Changing a nanobody against a 3'-5' exonuclease

The target is a 3'-5' exonuclease from Acetobacteraceae, or possibly one domain of it: MSAKEAVLFFDTETTGFVRKDLPIGDPAQPHCVQIAALLCSKEGEVQSALNVLIRADGWRIPYQAAQVHGITEEQTHRYGVREEVAAEIFYNLASNAFAIVGHNIAFDISAIETLFHRVKKNAWSLPEQRFCTMNLSKKILNLPPTQRMLNAGIDEPKAPSLAEAYRFFFKEEIDGAHDAMADTKACHRIFYELRRLRQKEKGDQA

The starting nanobody, numbered sequentially along its chain, is: DVQLQASGGGSVQAGGSLRLSCVASQNISGKNVVGWYRQVPGSQRERVALIWRGRTFYAGSVEGRFTISRDNAKNSIYLQMNNLKPEDSAVYYCRAANKKDYWGQGTQVTVSS

Folding the sequences together gives this model.
Amino acid sequence: MSAKEAVLFFDTETTGFVRKDLPIGDPAQPHCVQIAALLCSKEGEVQSALNVLIRADGWRIPYQAAQVHGITEEQTHRYGVREEVAAEIFYNLASNAFAIVGHNIAFDISAIETLFHRVKKNAWSLPEQRFCTMNLSKKILNLPPTQRMLNAGIDEPKAPSLAEAYRFFFKEEIDGAHDAMADTKACHRIFYELRRLRQKEKGDQA
Amino acid sequence: DVQLQASGGGSVQAGGSLRLSCVASQNISGKNVVGWYRQVPGSQRERVALIWRGRTFYAGSVEGRFTISRDNAKNSIYLQMNNLKPEDSAVYYCRAANKKDYWGQGTQVTVSS
Repeated sequence: MSAKEAVLFFDTETTGFVRKDLPIGDPAQPHCVQIAALLCSKEGEVQSALNVLIRADGWRIPYQAAQVHGITEEQTHRYGVREEVAAEIFYNLASNAFAIVGHNIAFDISAIETLFHRVKKNAWSLPEQRFCTMNLSKKILNLPPTQRMLNAGIDEPKAPSLAEAYRFFFKEEIDGAHDAMADTKACHRIFYELRRLRQKEKGDQA
Repeated sequence: DVQLQASGGGSVQAGGSLRLSCVASQNISGKNVVGWYRQVPGSQRERVALIWRGRTFYAGSVEGRFTISRDNAKNSIYLQMNNLKPEDSAVYYCRAANKKDYWGQGTQVTVSS
């Protein structure tokens, strides 16, 4: 069997933030309401994709979350798949990947892990090689600290949002921002721009 | 420790210009952050312009009309405000920060239509 070389880009929409102060199985942990993923060749060409809503069976989508991503409980009941089905497909795609990529990927990894726990698949693990386009772009964008950061005495660049990074690199807005597939495609484009810039930098420093 | 004295506010008709000044009581050349903020009664103070590590940043509502600058030799921070609009009316506060956070007392800007 050949060594894995595929890269998985993904994004989730959720009911809320993961609570790191609580056990993974705590009822307060969020649910995924959408998962989007692009499984790509090492050259960056999309080979397989996932874009599903997840049915809200026995749980609620808070109004504030729905205001951000536009996904309602009714939409998930009409068009969503079961949590275990979404988890199975995502895990199979991730198992073919050498690496996973996301914008603020630690959040999405935690959201996927809560989903795996809910479907009784605690032994399922994600690839160890992980890239965060938020962290990779922070120094390049060099955005000023927020007022909140300054009030806390933190004089460092702020972490860029996906929209901020996309606008910086491409001078465009993301079409359909806050849709998981649109955000996954934006992250994919940013990742390969970051690789292009890093390889150019290495070539110029000879 | 550092006191900031803001001045240059006043009343002006729409389309006019004002130049705000902020003089520090001590040398501020080592402060990584200098800026101007504004506040209308009942609202939160909003950042208008910032110099952070030699780079300038502006709120979208003032970009192209306002220019922040600093003169370290005079321990001063400036805000040039051109093409003023009634919605620019506010109390303007200067700020200088690194580890400690210092604010000016504010200067009122009133723009009439």

All structures and outcomes here are computed predictions, not measurements.

The F57I mutant is expected to show weaker binding than the starting design. Phe57, in the binder's CDR2, rests against target Pro144, and with isoleucine there the model cannot place the nanobody reliably. Aromatic faces stack well on proline rings, which a branched aliphatic side chain may be unable to imitate. Phe57 stays.

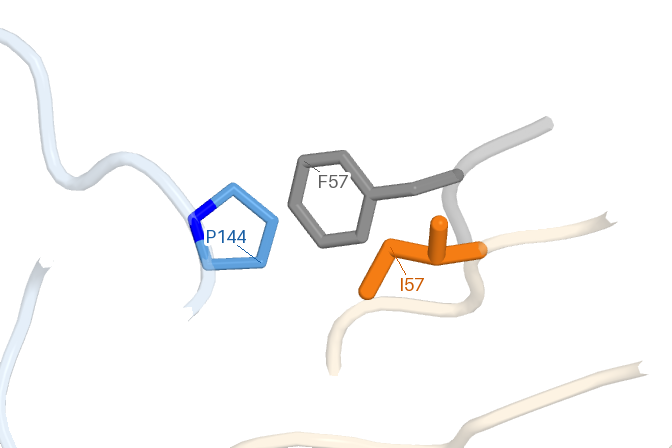
F57I beside target Pro144, with the old side chain gray, the new one orange and the target residue blue. In every panel, a dashed line is a polar contact in that particular model; the text goes by what most predictions agree on, which may be fewer bonds.

According to the prediction, G30S+N32Y makes the binder worse at holding the target. In CDR1, Gly30 has no steady partner, while Asn32 lies against target Asp155 and hydrogen-bonds to it. The mutant has no convincing binding pose. Trading a compact amide for a bulky ring may spoil that bond, although this pair cannot separate the two effects. The pair is dropped.

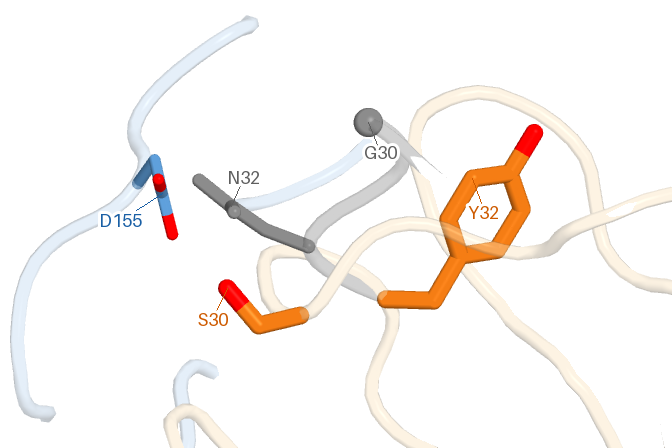
G30S+N32Y with target Asp155.

L50H, compared with the starting design, is predicted to reduce affinity. Leu50 in CDR2 sits against target Pro144, and its replacement leaves the complex uncertain. A polar imidazole is plausibly a poorer neighbour for the nonpolar proline ring than an aliphatic side chain, so the change is discarded.

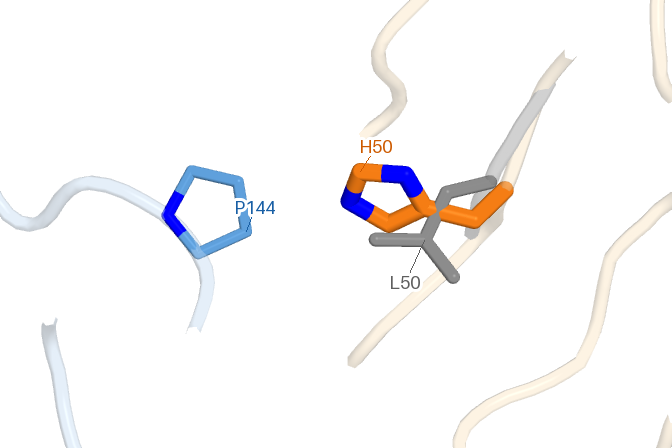
L50H laid onto the earlier design's pose, beside target Pro144.

The D101N mutant is expected to show stronger binding than the starting design. Asp101 in CDR3 only grazes target Asn151, whereas Asn101 hydrogen-bonds to the backbone of target Leu150. The amide is about the same size as the carboxylate, but it is uncharged and can donate a hydrogen bond to a backbone carbonyl, which likely explains the gain. This becomes the best design so far.

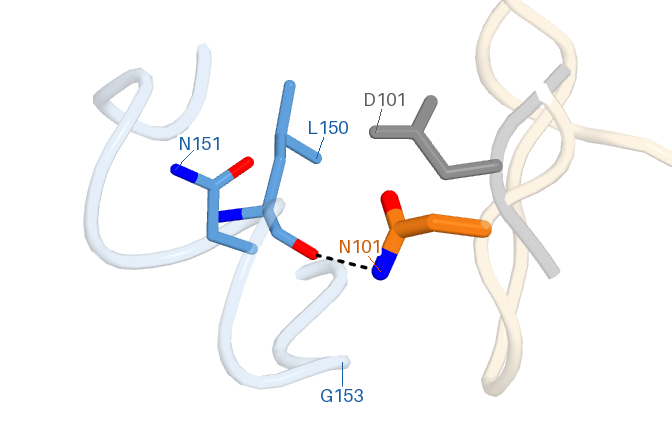
D101N with target Leu150, Asn151 and Gly153.

According to the prediction, adding V33T+A97R weakens the binder's hold. Val33 in CDR1 touches target Leu150, while Ala97 in CDR3 has no lasting contact. One change adds polarity and the other adds bulk and charge, but without a dependable pose for the mutant, neither can be singled out. The design keeps only D101N.

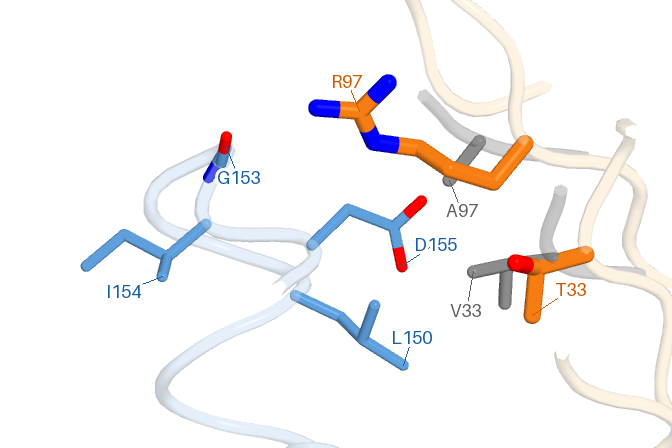
V33T+A97R with target Leu150, Gly153, Ile154 and Asp155.

A97R alone, compared with the best design so far, is predicted to reduce affinity greatly. The binder's Ala97 has no steady contact to lose, yet the mutant finds no clear seat on the target. The long, charged side chain may fit poorly in CDR3 as it stands, with Arg95 two positions away. This mutant is set aside.

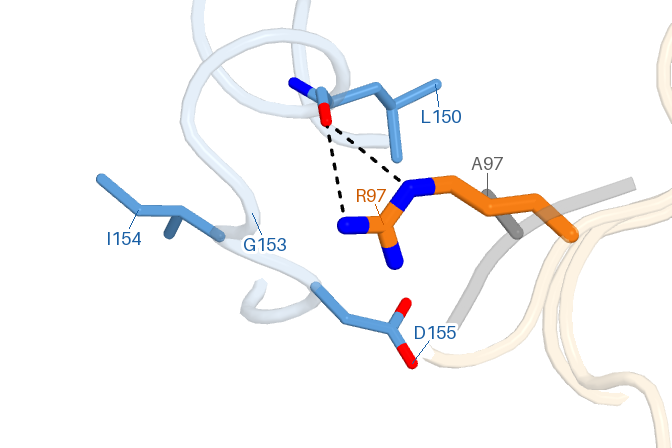
A97R with target Leu150, Gly153, Ile154 and Asp155.

The W52Q mutant is expected to show far weaker binding than the best design so far. Trp52 in CDR2 lies across target loop residues Asn142, Leu143, Pro144, Pro145, Glu156 and Pro157, and hydrogen-bonds to target Asp155. With glutamine, no trustworthy pose emerges. An amide can still donate a hydrogen bond, so the likely loss is the broad indole surface.

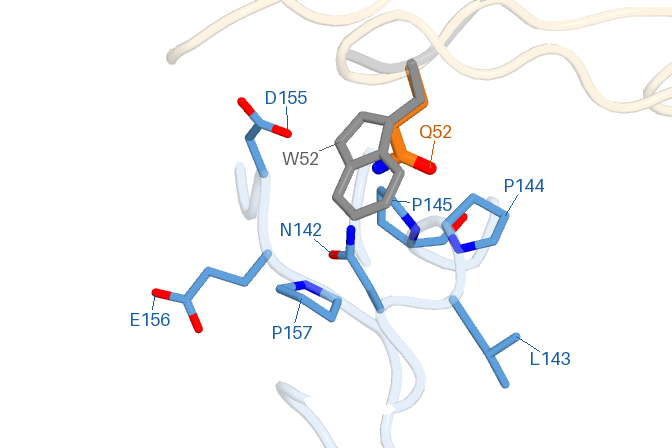
W52Q laid onto the earlier design's pose, with target Asn142 to Pro145 and Asp155 to Pro157.

According to the prediction, W52Y makes the binder worse at holding the target. The pose is again uncertain, though the setback is smaller than with glutamine. Tyrosine may supply some of tryptophan's aromatic surface without matching its breadth or its hydrogen-bond geometry toward target Asp155. The binder keeps Trp52.

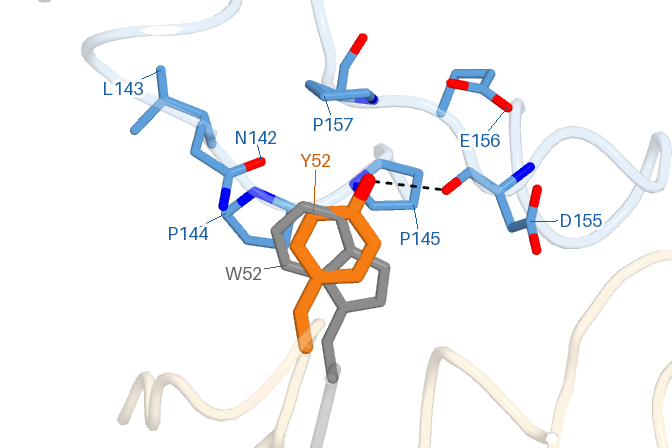
W52Y with target Asn142 to Pro145 and Asp155 to Pro157.

L50R, compared with the best design so far, is predicted to reduce affinity sharply. The binder's Leu50 only brushes target Pro144 in this design, but arginine leaves the model unable to settle on a complex. Together with L50H, this suggests that polar side chains suit the spot poorly, especially long, charged ones. The change is rejected.

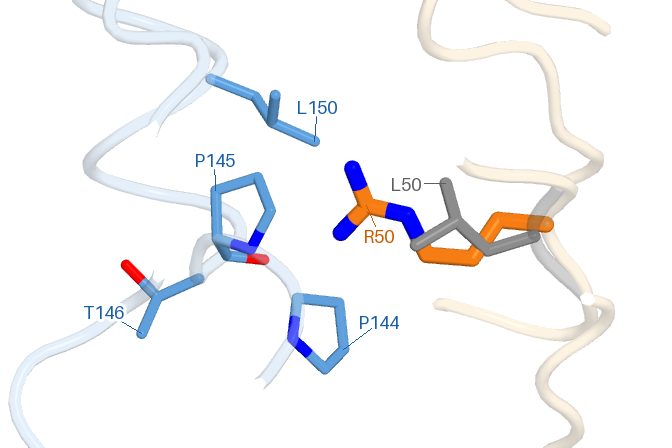
L50R laid onto the earlier design's pose, with target Pro144, Pro145, Thr146 and Leu150.

The G30S+V33T mutant is expected to show stronger binding than the best design so far. The binder's Ser30, like the glycine before it, has no steady target contact, and Thr33 meets target Leu150 as the similarly shaped valine does. The contacts do not explain the gain, and neither change is tested alone. Both are carried forward with D101N.

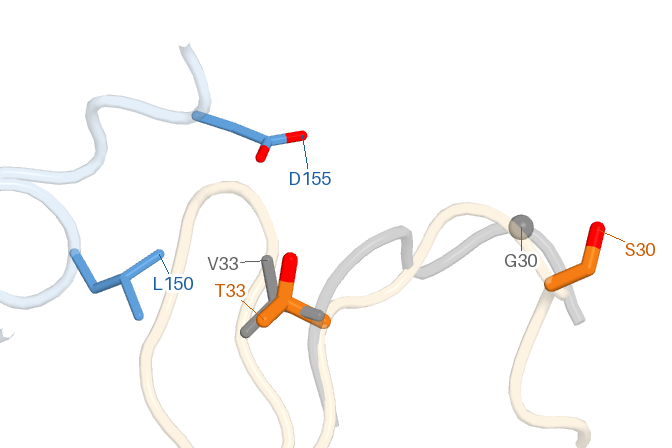
G30S+V33T with target Leu150 and Asp155.

According to the prediction, R55S+R95W makes the binder much worse at holding the target. Arg55 in CDR2 hydrogen-bonds to the backbone of target Asn142, while Arg95 in CDR3 lies against target Leu150 and hydrogen-bonds to target Asn151. The mutant cannot be positioned with confidence. Serine may be too short to reach, tryptophan too bulky to fit, or both. Neither is kept.

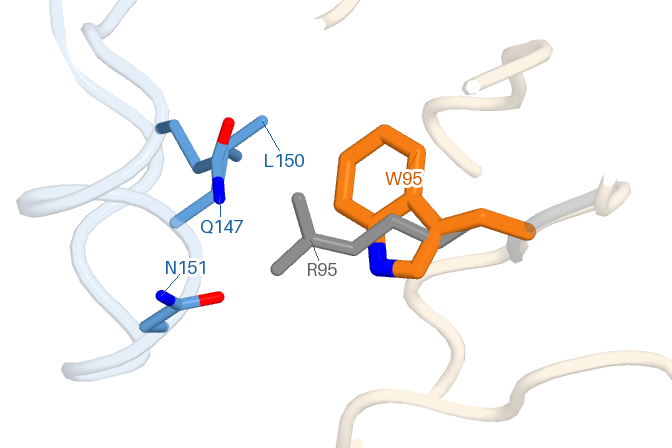
R95W laid onto the earlier design's pose, with target Gln147, Leu150 and Asn151.

F57Y+N98L, compared with the best design so far, is predicted to reduce affinity greatly. The binder's Phe57 contacts target Pro144, and Asn98 in CDR3 just skims target Gly153. No reliable pose survives the changes. An added hydroxyl might be awkward beside the proline, or leucine might disturb CDR3, but the contacts do not explain so large a loss. Both changes are dropped.

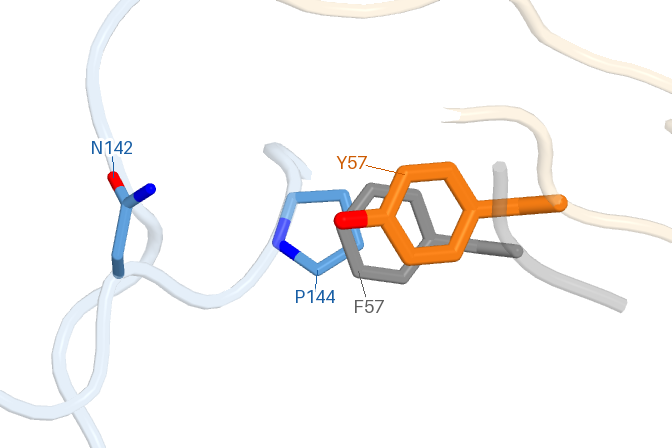
F57Y with target Asn142 and Pro144.

The R95Y mutant is expected to show stronger binding than the best design so far. The binder's Tyr95 keeps arginine's contact with target Leu150 and hydrogen-bonds to target Gln147 instead of Asn151. Elsewhere in the binder, framework Tyr37 gains a hydrogen bond to target Gln147, Arg55 settles against target Asn142, and Thr33 loses contact with target Leu150. Tyrosine seems to suit this helical patch by offering a ring to the leucine and a hydroxyl to the glutamine. R95Y is carried forward.

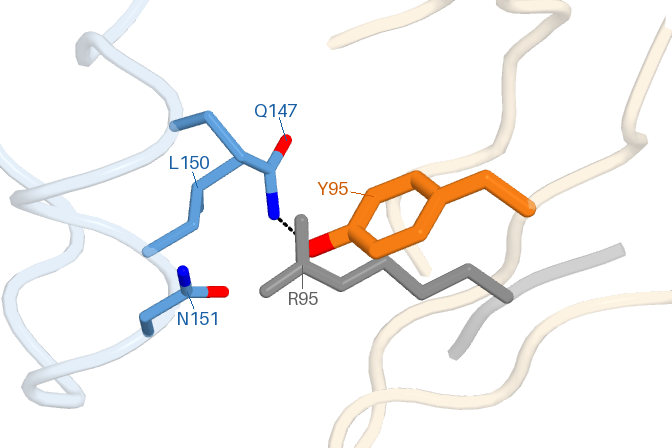
R95Y with target Gln147, Leu150 and Asn151.

According to the prediction, L50I+N101Q makes the binder about as good at holding the target as before. The binder's Ile50 touches target Pro144 just as leucine does. Its longer Gln101 gives up the hydrogen bond to the backbone of target Leu150 and bonds to target Gln147 and Asn151 instead, perhaps a roughly even exchange. The best design so far is unchanged.

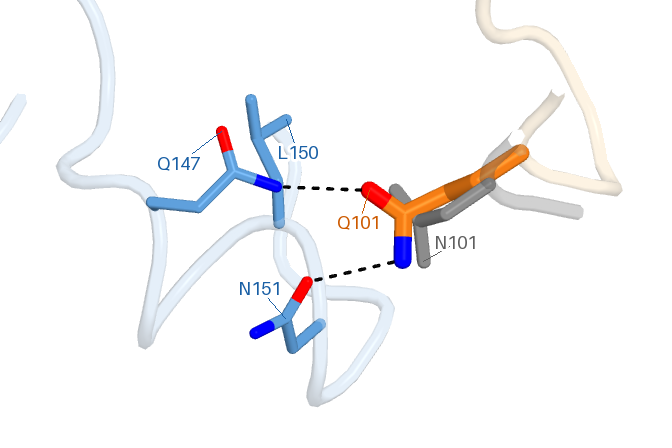
N101Q with target Gln147, Leu150 and Asn151.

L50I+A97R, compared with the best design so far, is predicted to enhance affinity. The binder's Ile50 preserves the contact with target Pro144. Where Ala97 had no steady partner, Arg97 lies along target Leu150 and hydrogen-bonds to its backbone, and the binder's Asn101 gains a hydrogen bond to target Asn151.

These contacts suggest a role for Arg97, though the pair does not isolate it. The earlier losses with A97R came in a binder still carrying Arg95 and Leu50. Replacing Arg95 may have relieved crowding or charge repulsion, but Ile50 and the CDR1 changes could also matter. Both changes are kept.

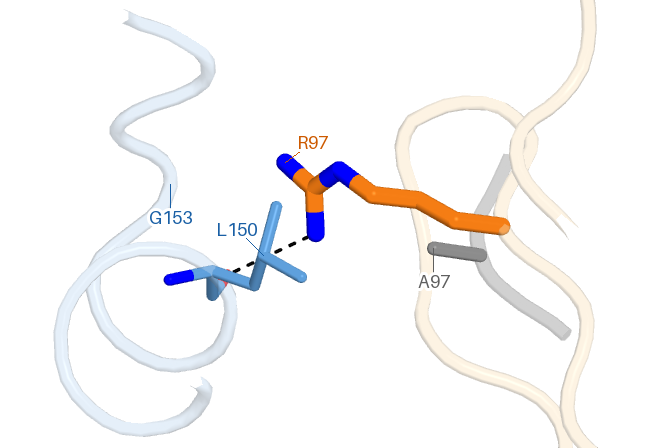
A97R with target Leu150 and Gly153.

The best design overall carries G30S+V33T+L50I+R95Y+A97R+D101N. It is predicted to bind far better than the starting nanobody, and its interface is modelled with moderate confidence.

Its sequence is: DVQLQASGGGSVQAGGSLRLSCVASQNISSKNTVGWYRQVPGSQRERVAIIWRGRTFYAGSVEGRFTISRDNAKNSIYLQMNNLKPEDSAVYYCYARNKKNYWGQGTQVTVSS

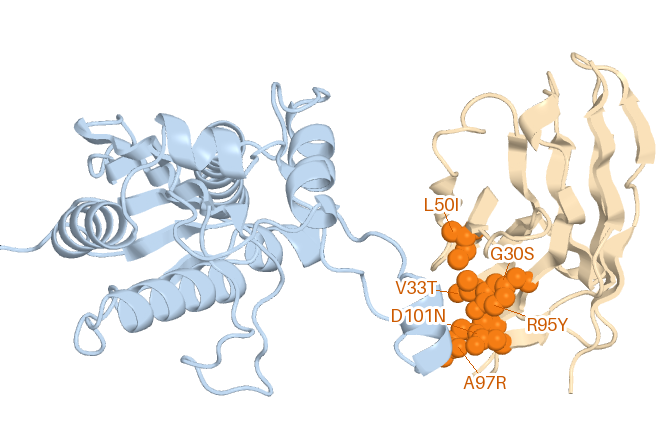
The whole final complex, with the target pale blue, the binder pale orange and the side chains that differ from the start as orange spheres.

Against the target's loops, the predictions favor aromatic and aliphatic side chains in CDR2. Trp52 supplies the broadest contact and a hydrogen bond to target Asp155, while Phe57 and an isoleucine or leucine at position 50 cover target Pro144. Around them, the binder's Arg47, Arg53 and Arg55 hydrogen-bond to the backbones of target Pro145, Asp155 and Asn142 respectively, although none of these arginines is tested alone.

Against the helical patch, the predictions favor side chains that combine packing with hydrogen-bond donation. The binder's Tyr37, Tyr95 and Trp103 gather at target Gln147, its Tyr95 and Arg97 meet target Leu150, and a neutral amide at position 101 reaches target Asn151. Ser30 and Thr33 in CDR1 are favored as a pair, for reasons the contacts leave open.

The predictions argue against shrinking the binder's Trp52, replacing Phe57 with isoleucine, putting histidine or arginine at position 50, or leaving aspartate at 101. They favor arginine at 97 only in context: it loses in designs with Arg95 and Leu50, and belongs to the best design alongside Tyr95 and Ile50.